Our target is an acyl carrier protein from Clostridia, a member of the family that carries growing fatty acid chains while they are being built. Its sequence is MIFEEVRAQIAEVLAVNADEIKMNTRPIEDLNADSLDVVELSVAFERRYGLKLPEDELIDLDTVRDIVNYIERRLAAERAAVLKEMP

Against it we set a small binder of 94 residues, and this is the sequence we start from: SRVRRMRRKLLRKARRYRRMVEDEKKEAGGKDKEELERILALLERLEEIVESVPDDDDDDDDDDDDDDFRRLEEILEELFELYREFVELVRARQ

Computed backbone of the complex, before any changes:
């Protein structure tokens, strides 16, 4: 589920067919993503998941799998933080 | 070719950013609207410059494209700064 959403965003931002994108795809090395693309992805993921995703952390991720895992970790951390604030 | 791919990417981004700026401008007033109008005008200018770069369709992989690619890289940097300005403006308004 998150993979498919990440794939769709990458395809839109990079203007490539989603079919070209797999878990082992490297957006920078394989799809020629540049720093503007990373900023756009950061904003897109922030909007979709309600997360603040620093661009400098996203640019260090190599594969789509790394991005998916990063988002999953961030969503889990945000859920944990919300539960601590509940009375 | 790398020039054709970059040219297409920059046109797509510039046009998308213009739509985003135009939509935000509809809800803005005062200084925010003036700044969005400035960003929009710059985006329109960059789009014209990208359109001026030759789009060589089928002919091969000439090395003469290095100057065109360098021009497009400069435009990419300008788009990056404009997009950052726009995002910061939108975030400040929330």
């Amino acid at each position: 589920m998150i993979f498919e959403e990440v794939r769709a965003q990458i395809a839109e931002v990079l203007a490539v067919n989603a079919d070209e994108i797999k878990m082992n795809t490297r957006p920078i090395e394989d799809l020629n993503a540049d720093s503007l693309d990373v900023v756009e992805l950061s904003v897109a993921f922030e909007r979709r998941y309600g997360l603040k995703l620093p661009e400098d952390e996203l640019i260090d991720l190599d594969t789509v799998r790394d991005i998916v895992n990063y988002i999953e970790r961030r969503l889990a951390a945000e859920r944990a933080a919300v539960l601590k604030e509940m009375p | 070719s790398r020039v054709r791919r970059m040219r297409r990417k920059l046109l797509r981004k510039a046009r998308r950013y213009r739509r985003m700026v135009e939509d935000e401008k509809k809800e803005a007033g005062g200084k925010d609207k003036e700044e969005l109008e400035r960003i929009l005008a710059l985006l329109e200018r960059l789009e014209e410059i990208v359109e001026s770069v030759p789009d060589d369709d089928d002919d091969d992989d000439d090395d003469d494209d290095d100057d065109d690619f360098r021009r497009l890289e400069e435009i990419l940097e300008e788009l990056f700064e404009l997009y950052r300005e726009f995002v910061e403006l939108v975030r400040a308004r929330q």

How does the starting design sit? It lays two of its helices, the first and the third, against the target. The target offers a mostly acidic surface with a few greasy patches: Asp34, Asp37, Glu40 and Glu46 supply the charge, while Leu36, Val39 and Val43 supply the grease. On the binder's first helix, Lys9 forms salt bridges with Asp34 and Asp37, Lys13 with Asp37 and Glu40, and Arg16 with Glu40. Tyr17 packs against Leu36 and Glu40 and hydrogen-bonds to Glu40, and Arg12 rests on Ala15. On the third helix, Leu76, Phe80, Tyr83 and Val87 cover the greasy patches, and Arg91 pairs with Glu46. Everything here, structures and effects on binding alike, is computed from models, and no experiment has yet tested it. We change the parent sequence a little at a time, and a variant replaces it only when it is predicted to bind better.

Take the first helix. Lys9 holds salt bridges to the target's Asp34 and Asp37. Does aspartate in place of Lys9 hurt or help the binder's predicted binding? It hurts, so the parent sequence stays. The model finds no trustworthy placement for Asp9, so we have no new contacts to read. A likely reason is charge: a negative side chain now faces two negative ones.

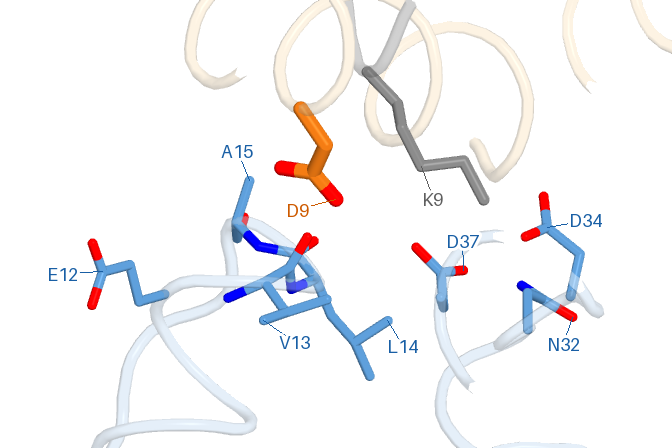
Aspartate in place of Lys9, laid onto the earlier pose, with the old side chain in gray, the new one in orange and target residues including Asp34 and Asp37 in blue. Here and below, any dashes link polar atoms that lie close in one sampled model; the text goes by what most predictions agree on, which may be fewer bonds.

Now two mutations at once: asparagine in place of Lys9, and tyrosine in place of Lys13, which packs on Leu36 and pairs with Asp37 and Glu40. Is this harmful or helpful to the modeled complex? Harmful, and the parent sequence is kept. Neither new residue gets a dependable position. Both mutations remove a positive charge facing acidic residues, which probably costs something, but we can't divide the blame.

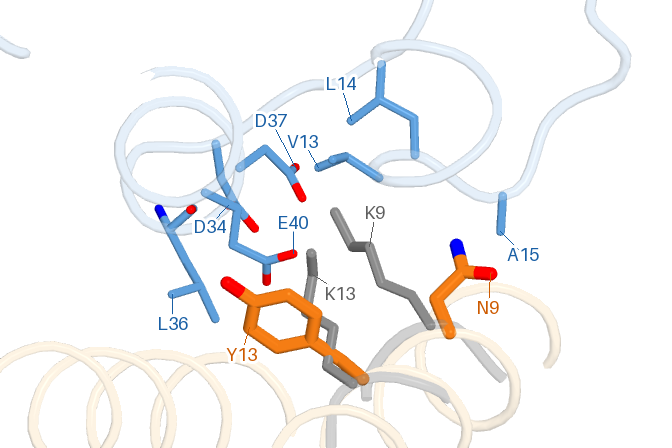
Asparagine in place of Lys9 and tyrosine in place of Lys13, laid onto the earlier pose, near the target's Asp34, Leu36, Asp37 and Glu40.

Suppose we put phenylalanine in place of Lys13, with its salt bridges to Asp37 and Glu40, and tryptophan in place of Leu79, which only grazes Leu36. Tighter or looser predicted binding? Looser, and the variant is dropped. The model is unsure where either ring goes. The lost charge at 13 may matter, but the bulk added at 79 could matter too.

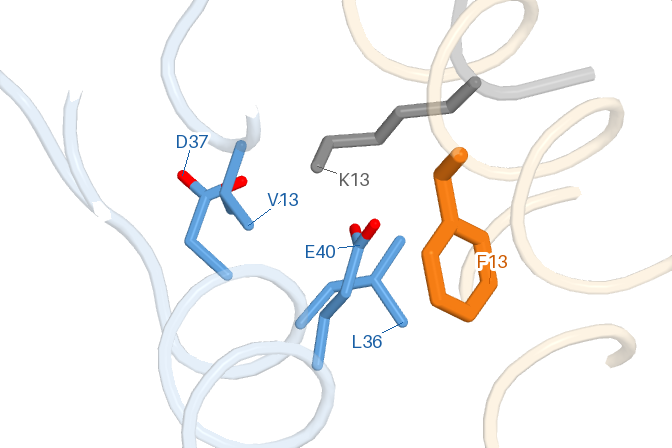
Phenylalanine in place of Lys13, near the target's Leu36, Asp37 and Glu40.

What about a small polar residue at that same spot? Does asparagine in place of Lys13, alone this time, hurt or help the predicted binding? It hurts, and we keep the parent sequence. Asn13 has no settled pose. Since this mutation stands alone, the loss belongs to position 13, and it fits the idea that the target's Asp37 and Glu40 want a positive partner.

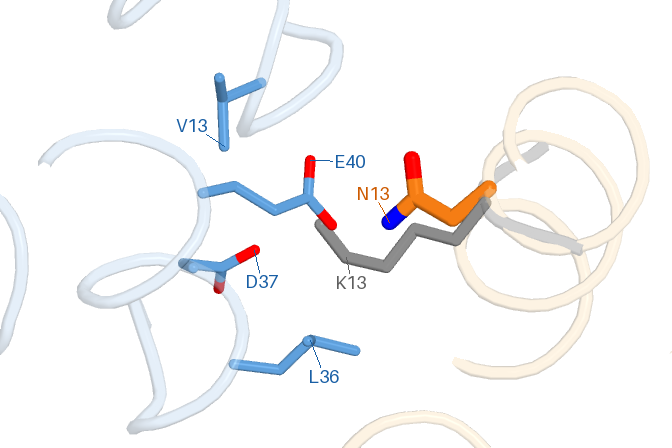
Asparagine in place of Lys13, laid onto the earlier pose, near the target's Leu36, Asp37 and Glu40.

Over to the third helix. Tyr83 packs on Leu36, Val39 and Glu40, and Arg91 pairs with Glu46. Are tryptophan in place of Tyr83 and glutamate in place of Arg91 harmful or helpful to the predicted complex? Harmful, so nothing carries forward. The model commits to neither new side chain. Glu91 would set like charge against Glu46, a plausible part of the cost, though the tryptophan may share it.

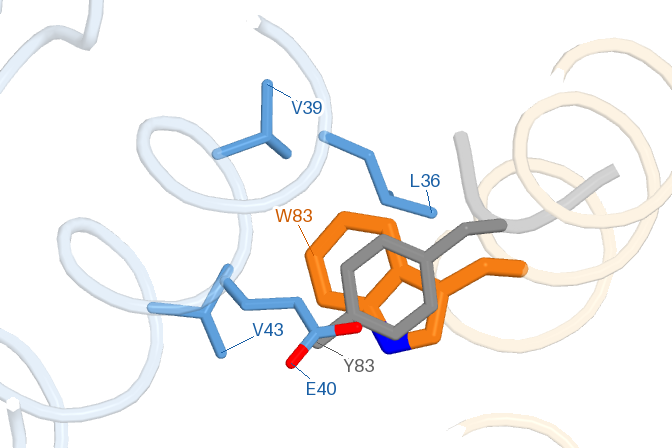
Tryptophan in place of Tyr83, near the target's Leu36, Val39, Glu40 and Val43.

Next, arginine in place of Leu76, which packs on Asp34 and Leu36, together with lysine in place of Arg84, which has no steady contact with the target. Tighter or looser, by prediction? Tighter, and this variant becomes the parent sequence. Arg76 now pairs with Asp34 and still packs on Leu36, while Lys84 just brushes Glu55. Tyr83 gives up its contact with Leu36. Adding a positive charge beside Asp34 probably helps, though the change at 84 came along with it.

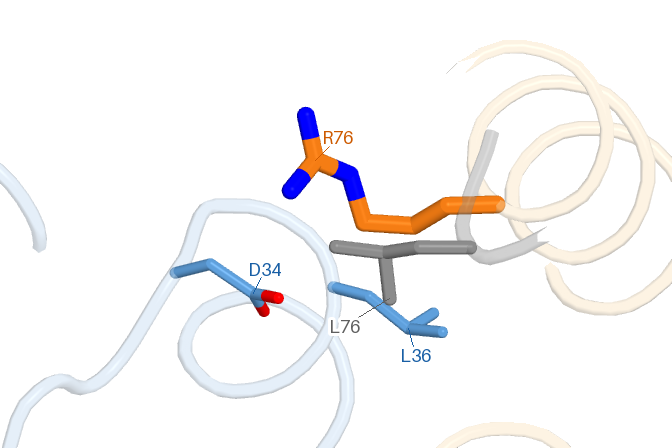
Arginine in place of Leu76, near the target's Asp34 and Leu36.

In this new parent sequence Tyr83 packs on Val39 and Glu40. Does asparagine in place of Tyr83 hurt or help the predicted binding? It hurts, and by a wide margin, so the variant goes no further. Asn83 can't be placed with confidence. Asparagine is smaller and has no ring, so it probably can't cover the same greasy surface.

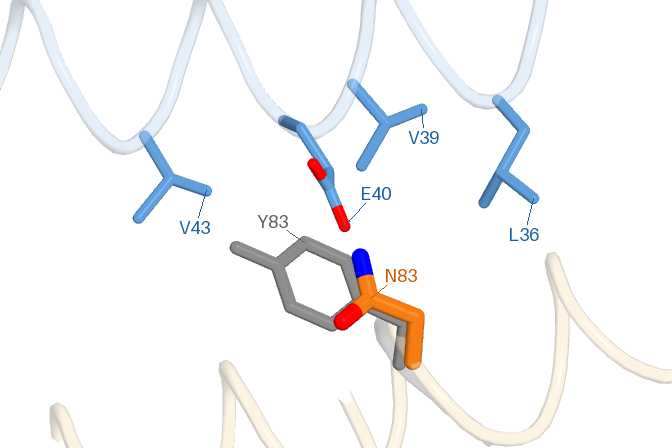
Asparagine in place of Tyr83, near the target's Leu36, Val39, Glu40 and Val43.

Back to Lys9 and its two aspartates, now with phenylalanine in its place, and tyrosine in place of Leu79, which still only skims Leu36. Harmful or helpful to the modeled complex? Harmful, and badly so; the parent sequence stands. Neither aromatic ring has a believable position. Phenylalanine can't answer the charge of Asp34 and Asp37, which may explain part of the loss, but the tyrosine isn't cleared.

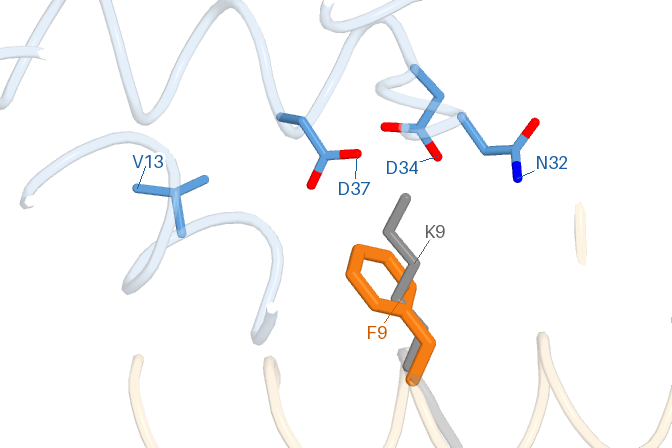
Phenylalanine in place of Lys9, laid onto the earlier pose, near the target's Val13, Asn32, Asp34 and Asp37.

Try phenylalanine in place of Leu79, with its slight touch on Leu36, and glutamine in place of Tyr83, which packs on Val39 and Glu40. Is the predicted binding tighter or looser? Looser, and we stay where we are. Again no clear pose appears for either residue. Glutamine, like asparagine, lacks the ring, a likely handicap at 83, though the pair can't be separated.

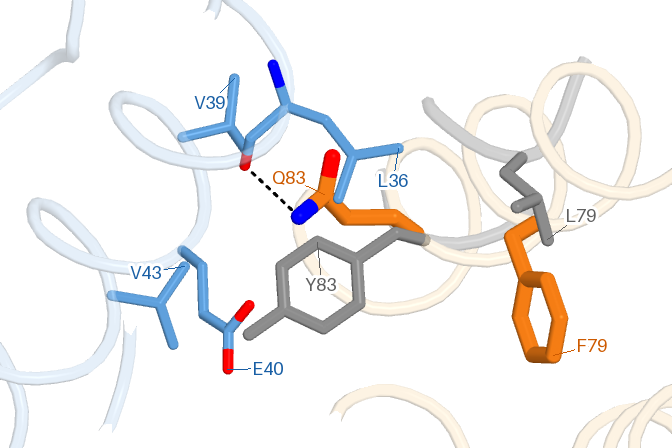
Phenylalanine in place of Leu79 and glutamine in place of Tyr83, near the target's Leu36, Val39, Glu40 and Val43.

We have seen phenylalanine in place of Lys13 in company; here it is by itself. Lys13 still packs on Leu36 and pairs with Asp37 and Glu40. Does the mutation hurt or help, according to the model? It hurts, and Lys13 remains. Phe13 has no secure placement. So this mutation is unfavorable without any help from position 79, presumably because grease can't replace charge here.

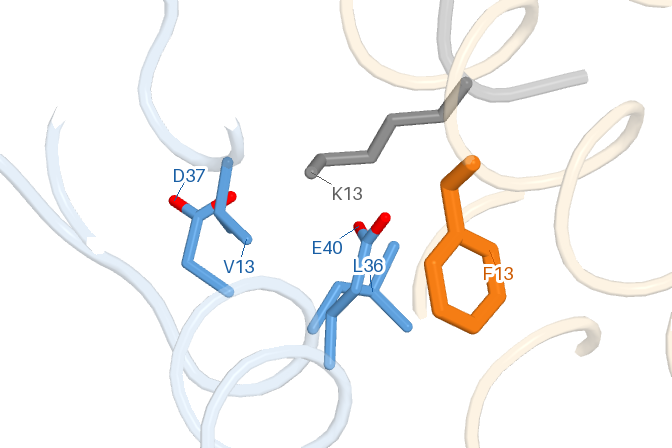
Phenylalanine in place of Lys13, near the target's Val13, Leu36, Asp37 and Glu40.

Can one positive residue stand in for another? Put arginine in place of Lys9, which pairs with Asp34 and Asp37, and tyrosine in place of Arg91, which pairs with Glu46. Harmful or helpful to the predicted complex? Harmful; the parent sequence is unchanged. Arg9 keeps Asp37 but loses Asp34, and Tyr91 moves its contact to the target's Arg47. Arg12 also loses a hydrogen bond to the backbone of Val13, and Arg76 its packing on Leu36. The lost salt bridges are a reasonable suspect.

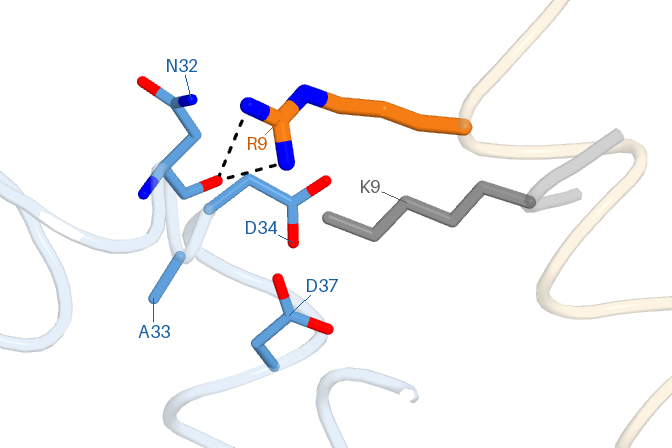
Arginine in place of Lys9, near the target's Asn32, Ala33, Asp34 and Asp37.

Now a very small change: isoleucine in place of Val87, which packs on Val43. Tighter or looser predicted binding? Tighter, by a large step, and the variant becomes the parent sequence. Yet Ile87 shows no steady contact of its own. Elsewhere, Arg8 gains a hydrogen bond to the backbone of Ala15 and Lys9 packs on Leu14 and Ala15, while Arg12 loses its bond to the backbone of Val13 and Arg76 its packing on Leu36. These mixed contacts don't explain so large a gain.

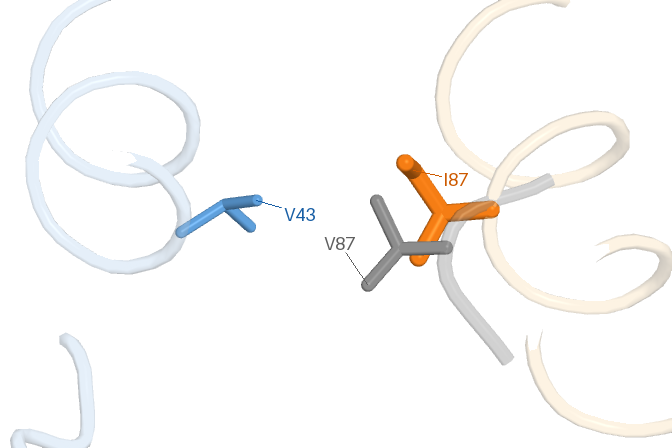
Isoleucine in place of Val87, near the target's Val43.

What about residues that touch nothing on the target? Glu22 and Asp65 are two of them. Does alanine in place of both hurt or help the predicted binding? It helps, and the parent sequence takes both mutations. The alanines touch nothing either, so contacts give no reason. Perhaps removing negative charge eases the approach to an acidic target, but that is only a guess.

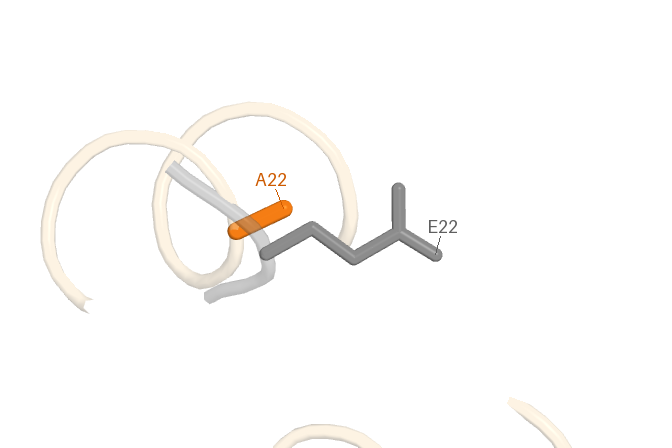
Alanine in place of Glu22, with no target residue close enough to be drawn.

Tyr83 now packs on Leu36, Val39, Glu40 and Val43, and Arg91 still pairs with Glu46. Are tryptophan in place of Tyr83 and histidine in place of Arg91 harmful or helpful to the modeled complex? Harmful, by a wide margin, and both are set aside. Trp83 keeps all four contacts, while His91 has no steady one. The lost salt bridge is one likely cost, but tryptophan may carry a penalty that the contacts don't show.

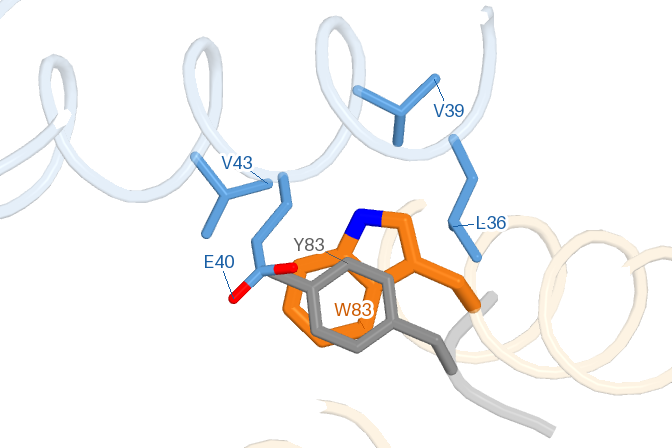
Tryptophan in place of Tyr83, near the target's Leu36, Val39, Glu40 and Val43.

Consider tyrosine in place of Arg16, which pairs with Glu12 and Glu40, and phenylalanine in place of Tyr83, with its four contacts. Tighter or looser, as predicted? Looser, so the parent sequence holds. Tyr16 packs on Glu40 without a salt bridge, and Phe83 drops Leu36, which Tyr17 picks up. Lys13 no longer packs on Glu40. Losing the positive charge at 16 may well hurt; what phenylalanine adds to that is unclear.

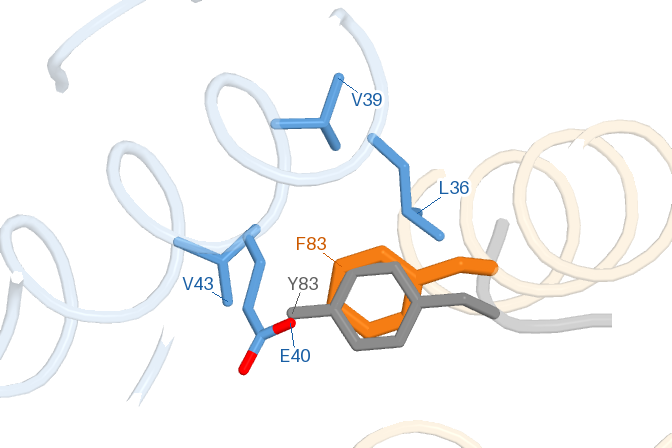
Phenylalanine in place of Tyr83, near the target's Leu36, Val39, Glu40 and Val43.

Phe80 packs on Ser35, Leu36 and Val39, while Glu88 touches nothing. Do methionine in place of Phe80 and alanine in place of Glu88 hurt or help the predicted binding? They help, and both join the parent sequence. Met80 keeps the same three contacts. Arg76 now packs on Asp34 and Leu36, and Lys84 on Val39, while Arg8 and Lys9 lose their contacts with Leu14 and Ala15. Greasy, flexible methionine evidently can serve here, but we can't say which mutation brings the gain.

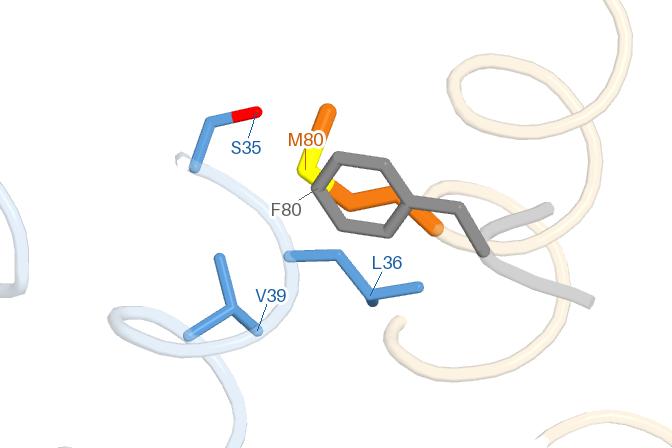
Methionine in place of Phe80, near the target's Ser35, Leu36 and Val39.

Tyr17 packs on Glu40 and hydrogen-bonds to it; Lys84 packs on Val39 and pairs with Glu55. Are lysine in place of Tyr17 and arginine in place of Lys84 harmful or helpful to the predicted complex? Harmful, and heavily so; neither is kept. The model offers no firm pose for either. Lysine brings charge but no aromatic ring, which may be what position 17 misses, though the arginine is not ruled out.

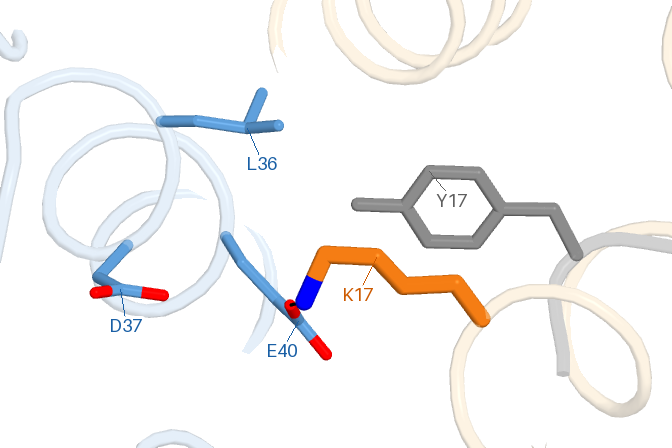
Lysine in place of Tyr17, near the target's Leu36, Asp37 and Glu40.

Finally, arginine in place of Lys9 with nothing beside it. Lys9 bridges Asp34 and Asp37. Is the predicted binding tighter or looser? Looser, and Lys9 stays. Arg9 pairs with Asp37 alone. Positive charge is therefore not the whole story at 9; losing the second partner, Asp34, is the likely cost.

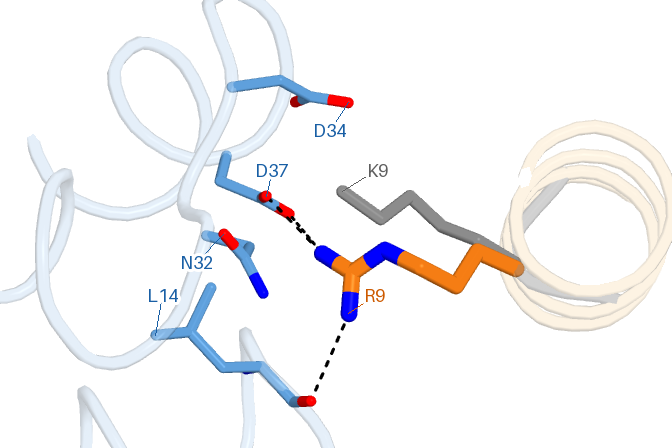
Arginine in place of Lys9, near the target's Leu14, Asn32, Asp34 and Asp37.

So the best design is the parent sequence we now hold, predicted to bind far better than the start. It carries alanine at 22, 65 and 88, arginine at 76, methionine at 80, lysine at 84 and isoleucine at 87: SRVRRMRRKLLRKARRYRRMVADEKKEAGGKDKEELERILALLERLEEIVESVPDDDDDDDDDDADDDFRRLEEIREELMELYKEFIALVRARQ

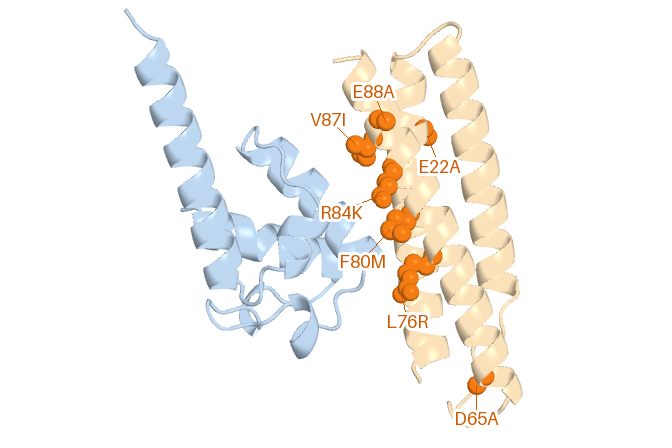
The whole final complex, with the target in pale blue, the binder in pale orange, and the side chains that differ from the start as orange spheres.

What, then, does this target want from a binder? The predictions favor positive side chains facing its acidic residues. Lysine is the best residue tried at 9, where even arginine does worse, and at 13, where asparagine and phenylalanine each fail alone. Arginine suits 16 and 91, and every replacement there loses, though always alongside another mutation. Arginine at 76 and lysine at 84 look good as a pair.

Between those charges, the predictions favor side chains that cover Leu36, Val39 and Val43. Keep tyrosine at 83: asparagine alone is very costly, and glutamine, tryptophan and phenylalanine all lose in company. Tyrosine also looks worth keeping at 17, on thinner evidence. Methionine is acceptable at 80, and isoleucine at 87 is strongly favored, for reasons the contacts don't reveal.

What should we avoid? Negative or uncharged residues at 9 and 13, and the loss of the ring at 83. Large aromatic residues at 79 never appear in a winning variant, but they are never tried alone, so treat that as a caution. Away from the contacts, trimming spare negative charge is worth trying, since both variants that do so are predicted to improve, though one of them also changes position 80.